Q: The target is ribonuclease VapC from Deinococcus: MIRLLLDTDTISLAVRGEGAVRRHLAATPLTELAVSSVTLMELEFGLSLKPARRAAVEAALSLWLPQVTVLDYGPQDALITAHIRVALRQQGQPTQPYDLLNAGMALARGLMLVTHNTREYERVDGLRLADWMGDTI

The starting nanobody, numbered sequentially, is: EVQLVESGGGLVQPGGSLRLSCAASGFTLRGYNMSWVRQAPGKGLEWVSYISAFLSLTNYADSVKGRFTISRDNSKNTLYLQMNSLRAEDTASYYCARAKNQPRNFDVWGQGTLVTVSS

A: All structures and binding effects discussed here are computed, not measured.

Q: The first mutant pairs F54Y with L57F in the binder's CDR2. F54 rests on target L40 and E44, and L57 on target E58, L61, S62, L65 and P66. What happens?

A: It underperforms the starting design in silico. No reliable pose emerges, and neither swap can be singled out as the cause.

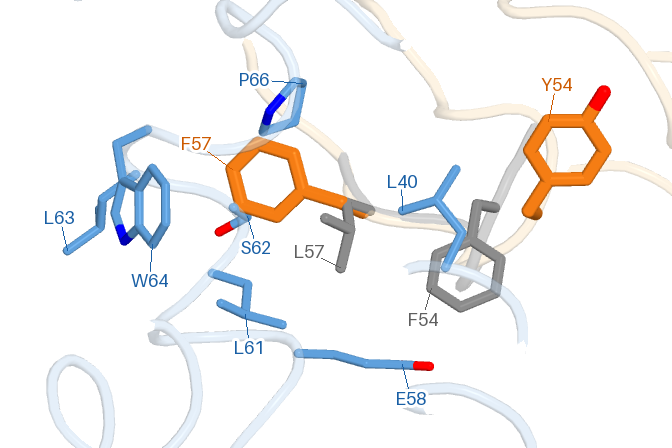
F54Y and L57F overlaid on the earlier pose near target L40, E58, L61 and P66, with old side chains gray, new ones orange and target residues blue. Each close-up shows one of several predicted models, with close polar atoms joined by dashes; some don't hold up in repeat predictions, and the text doesn't count them.

Q: What about L57F with L55F? Binder L55 touches target E44 and L47.

A: The ranking is about level, so the start remains the incumbent. F55 keeps both contacts and adds target L43, E58 and L65, while F57 meets the same residues as the leucine. The wider contact brings no net gain.

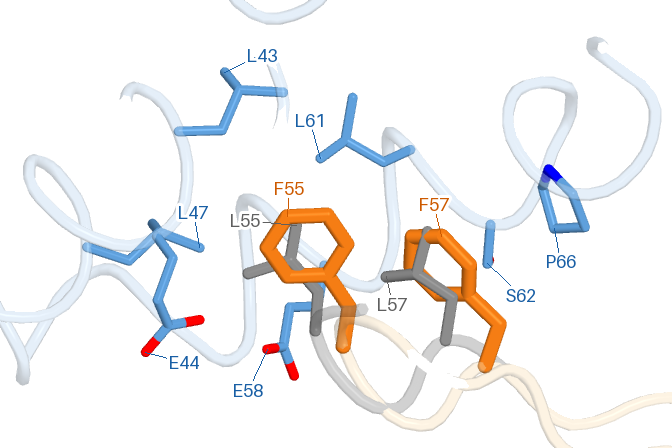
L55F and L57F beside target L43, E44, L47, E58 and P66.

Q: And L57F alone, against the target helix from E58 to P66?

A: It ranks worse, with no dependable pose. The ring may fit this helix less well than leucine, which suggests that L55F offsets its cost in the pair.

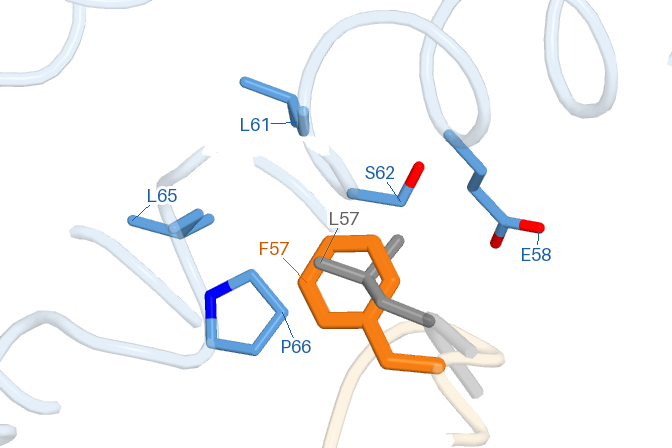
L57F with target E58, L61, S62, L65 and P66.

Q: G31E puts an acid in CDR1, where the glycine has no lasting target contact. How does it fare?

A: Predicted affinity increases greatly, and this mutant becomes the incumbent. E31 has no lasting contact either. Elsewhere, binder S52 gains target P66 and binder F54 gains target L65, while binder L55 leaves target E44. The effect may be indirect, perhaps through loop shape, but the contacts don't settle it.

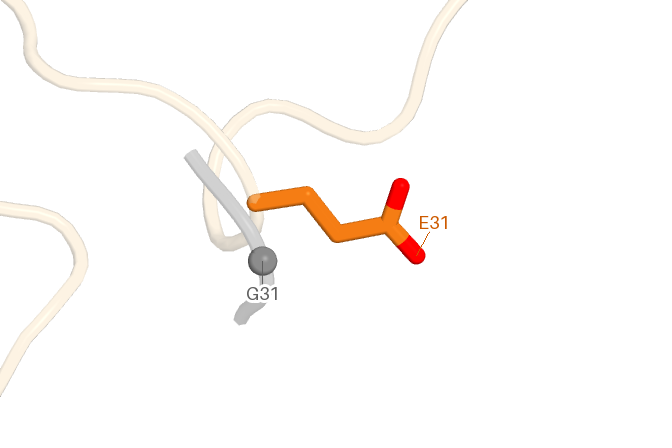
G31E, with no target residue near enough to draw.

Q: With E31 in place, what does L57F do? The leucine still lies along the same target helix.

A: The mutant is predicted to bind much more weakly and cannot be placed with confidence. E31 apparently does nothing to accommodate the ring.

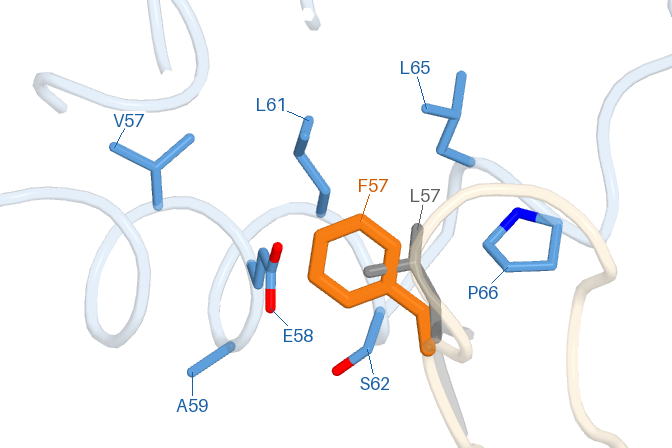
L57F overlaid on the earlier pose, near target E58, L61, S62, L65 and P66.

Q: Binder L55 now sits against target L47 and E58. How about L55I?

A: That ranks far worse, and its pose is uncertain. Isoleucine is just as greasy but branches closer to the backbone, so shape probably matters here.

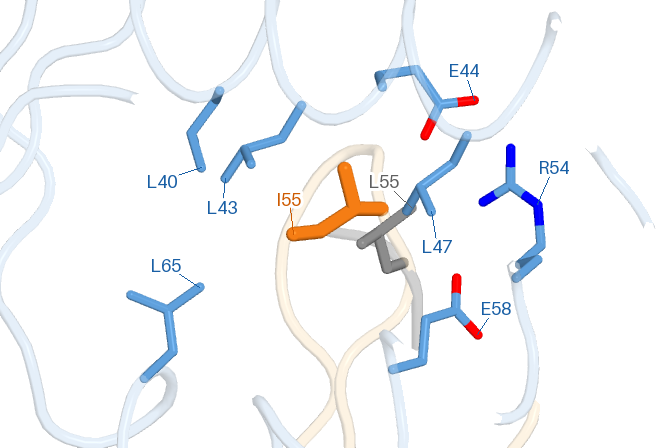
L55I among target L43, E44, L47 and E58.

Q: F54Y adds a hydroxyl to the binder ring that touches target L40, L43 and L65. What follows?

A: The swap is computed to be unfavorable. Y54 retains only L40, binder L55 trades target L47 and E58 for E44, and binder S52 loses target P66. A patch of leucines likely offers the polar hydroxyl no partner.

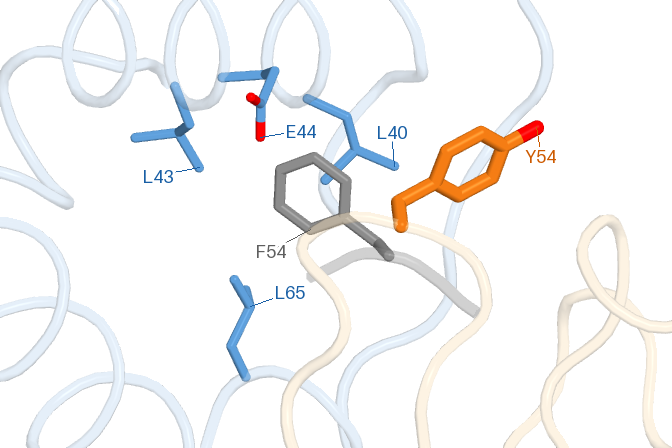
F54Y with target L40, L43, E44 and L65.

Q: Binder N59 hydrogen-bonds to the backbone of target S62. What comes of N59F?

A: Predicted affinity decreases sharply, and no trustworthy pose appears. Phenylalanine's side chain cannot make that bond, and its bulk may also crowd the helix.

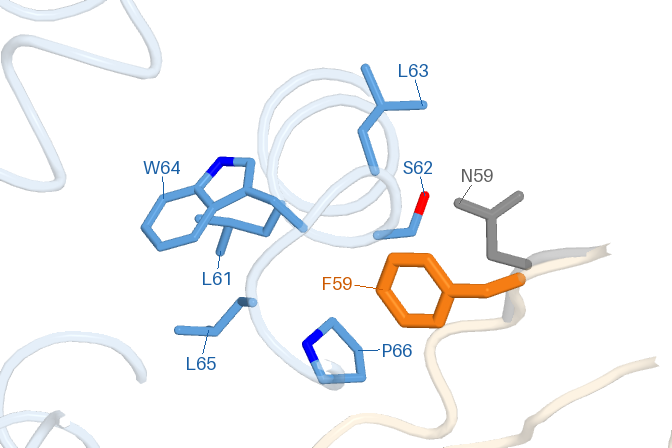
N59F overlaid on the earlier pose, near target S62, L63 and P66.

Q: Suppose T58I in CDR2 comes with N105Y in CDR3. Binder T58 only grazes target S62, and N105 has no persistent contact.

A: The pair outperforms the incumbent in silico, and both swaps are carried forward with E31. I58 still only grazes S62, Y105 finds no steady partner, and binder N59 loses its bond to S62. These contacts don't explain the gain, and neither swap can be credited alone.

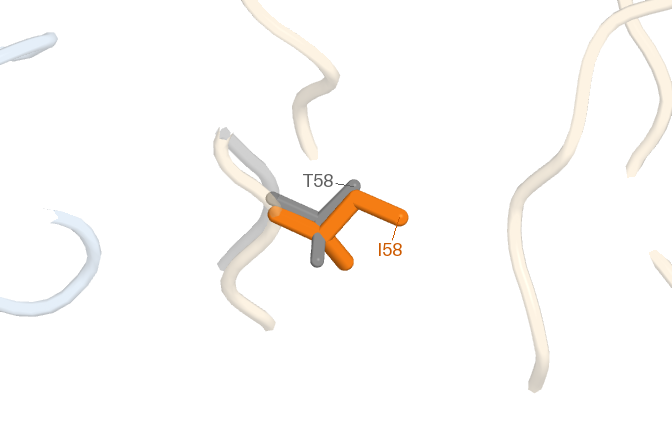
T58I, with no target residue within drawing range.

Q: In CDR3, P103 nestles against target P66, Q67, V68 and T69. What does P103Q give?

A: A mutant that ranks far worse. Q103 merely brushes P66 and Q67, and binder N101 loses its backbone bond to target V70. Binder Y50 also loses target Q67, and binder F54 exchanges target L65 for E44. Proline's rigid ring plausibly both fills this spot and holds the loop against the target strand.

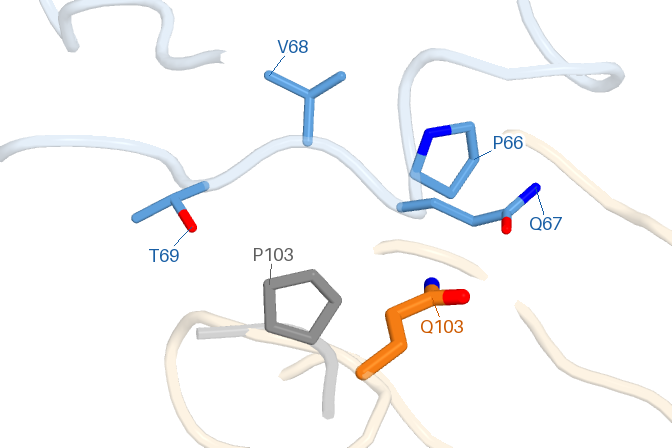
P103Q facing target P66, Q67, V68 and T69.

Q: L55S puts a small polar side chain where the binder's leucine meets target L47 and E58. The result?

A: Binding is predicted to be far weaker, with no convincing pose. Serine is probably too short and polar to cover L47 and the carbon stem of E58.

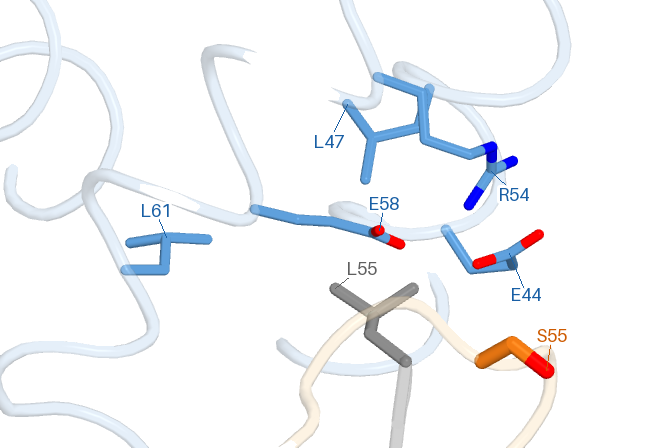
L55S near target E44, L47, R54 and E58.

Q: And F54S, where the binder's ring lies on target L40, L43 and L65?

A: It underperforms badly in silico, leaving the pose unresolved. Taken with the tyrosine result, this suggests that the leucine patch needs a large, wholly nonpolar partner.

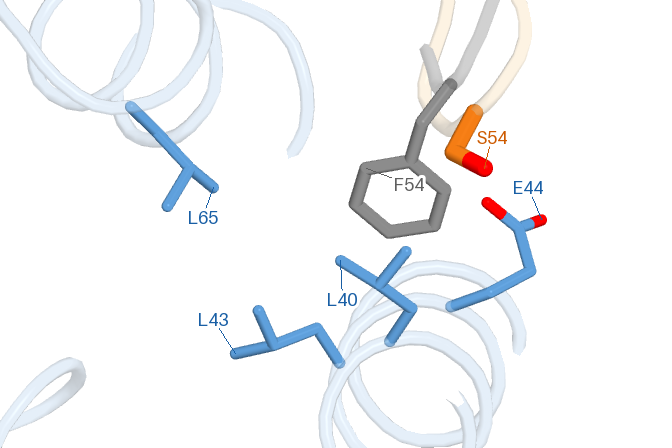
F54S beside target L40, L43, E44 and L65.

Q: How does L57F behave alongside I58 and Y105? Binder L57 still touches target E58, L61, S62, L65 and P66.

A: Predicted affinity decreases. F57 keeps all of those but L65. Binder Y50 loses its bond to target S62 and its contact with Q67, and binder S52 comes off target P66. The ring seems to seat poorly and disturb its neighbors.

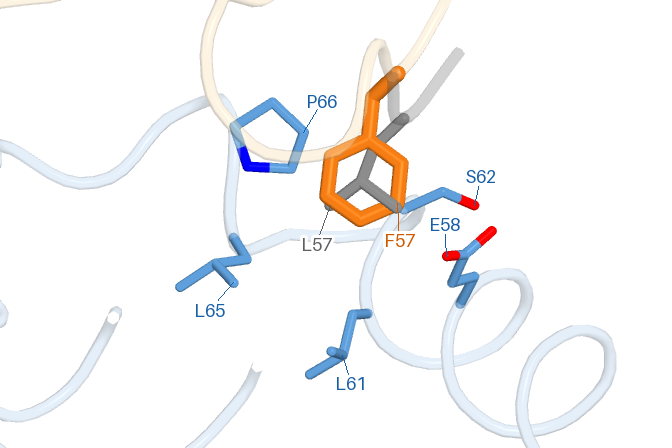
L57F against target E58, L61, S62, L65 and P66.

Q: What about I58K with N101W? Binder I58 skims target S62. Binder N101 rests on target V70, pairs with it backbone to backbone, and hydrogen-bonds to target D72.

A: The pair is computed to be highly unfavorable. The binder shifts, with W101 hardly reaching V70 and K58 making a backbone hydrogen bond to S62. Binder Y50 and S52 lose contacts around target S62, P66 and Q67, and binder L55 gains target L43. Binder R30 forms a salt bridge with target E44 but nears the like-charged target R54. Losing the asparagine's bonds is a plausible cause, though the two swaps aren't separated.

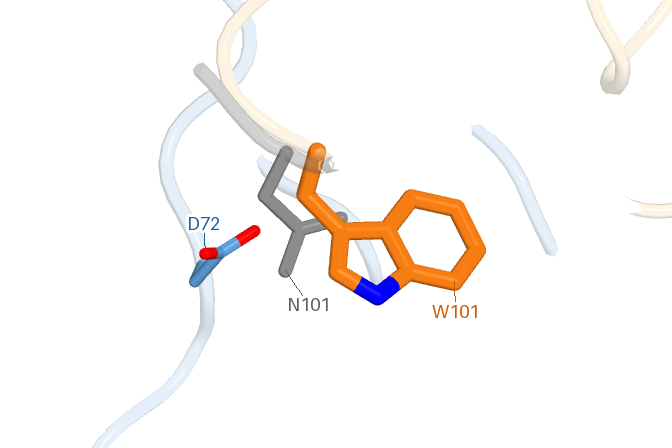
N101W near target D72, with the old binder overlaid on the new pose.

Q: Binder Y50 hydrogen-bonds to the backbone of target S62 and leans on P66 and Q67. What does Y50R change?

A: The ranking is essentially unchanged, so the incumbent stays. R50 touches only P66, and binder S52 loses that residue, but binder N59 regains its bond to S62. That bond may make up for the tyrosine's.

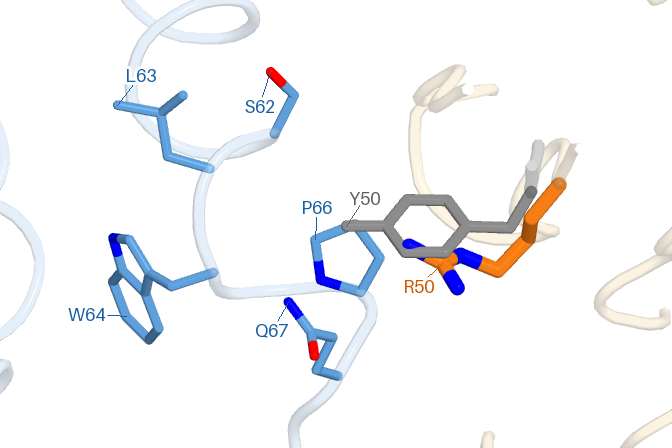
Y50R with target S62, P66 and Q67.

Q: N101S shortens the binder residue that engages target V70 and D72. How does that rank?

A: Far worse. S101 makes only glancing contact with target T69 and V70, and the bonds to V70 and D72 are gone. Binder Y50 loses target Q67, though binder N59 bonds to target S62 again. Asparagine's length and amide likely let it reach D72 while keeping the backbones paired.

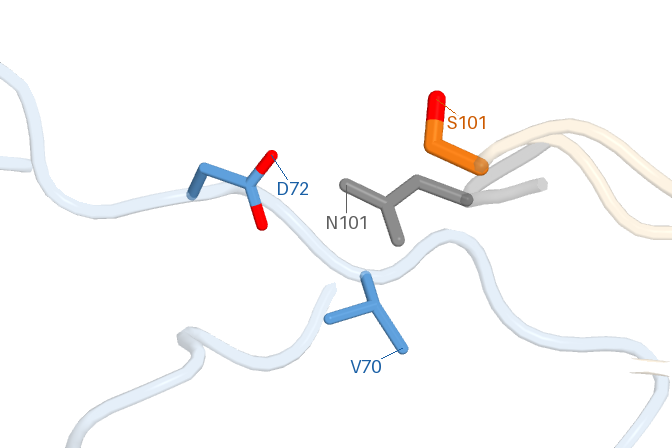
N101S beside target V70 and D72.

Q: And Y50I, replacing the tyrosine that meets target S62, P66 and Q67?

A: This mutant is predicted to bind more tightly and becomes the incumbent. I50 touches just P66, while binder N59 now hydrogen-bonds to the backbones of both target S62 and L63. Binder S52 loses target P66, and binder P103 loses target T69. A compact nonpolar side chain may cover the proline while giving N59 more room than tyrosine or arginine does.

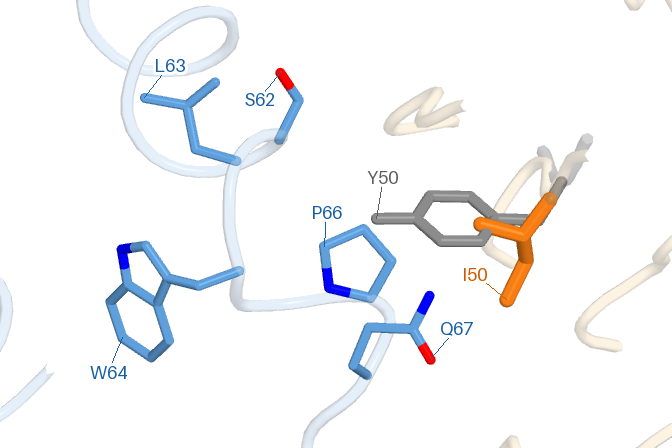
Y50I near target S62, L63, P66 and Q67.

Q: Which design comes out best overall?

A: The one carrying G31E, Y50I, T58I and N105Y, which ranks far better than the start and has a confidently predicted interface. Its sequence is: EVQLVESGGGLVQPGGSLRLSCAASGFTLREYNMSWVRQAPGKGLEWVSIISAFLSLINYADSVKGRFTISRDNSKNTLYLQMNSLRAEDTASYYCARAKNQPRYFDVWGQGTLVTVSS

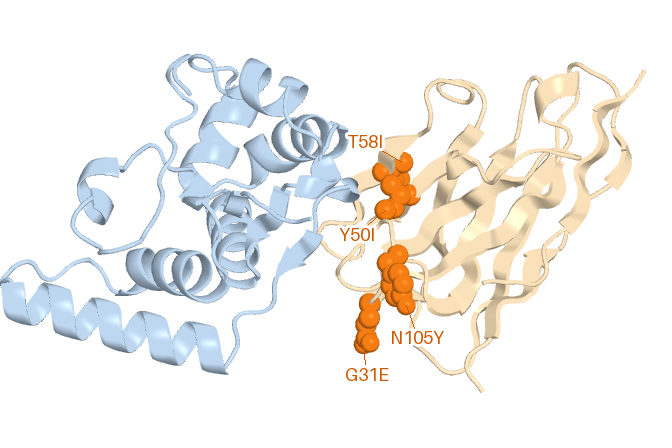
The whole final complex, with the target pale blue, the binder pale orange and the side chains that differ from the start as orange spheres.

Q: What does this target want from a binder?

A: The predictions favor nonpolar CDR2 side chains of the right shape against its helices. Binder F54 covers target L40, L43 and L65, binder L55 meets target L47 and E58, and binder L57 lies along target E58, L61, S62, L65 and P66. Beside them, a compact I50 sits on target P66, and the amide of binder N59 bonds to the target backbone.

In CDR3, they favor asparagine at 101 for target V70 and D72, and proline at 103 for target P66 to V68, with binder R104 resting on target T31. Binder E31 and the I58 and Y105 pair also help, despite little or no direct contact.

The predictions argue against hydroxyl-bearing replacements at binder 54, serine or isoleucine at 55, phenylalanine at 59, serine at 101 and glutamine at 103. Phenylalanine at 57 is disfavored too, breaking even only alongside F55.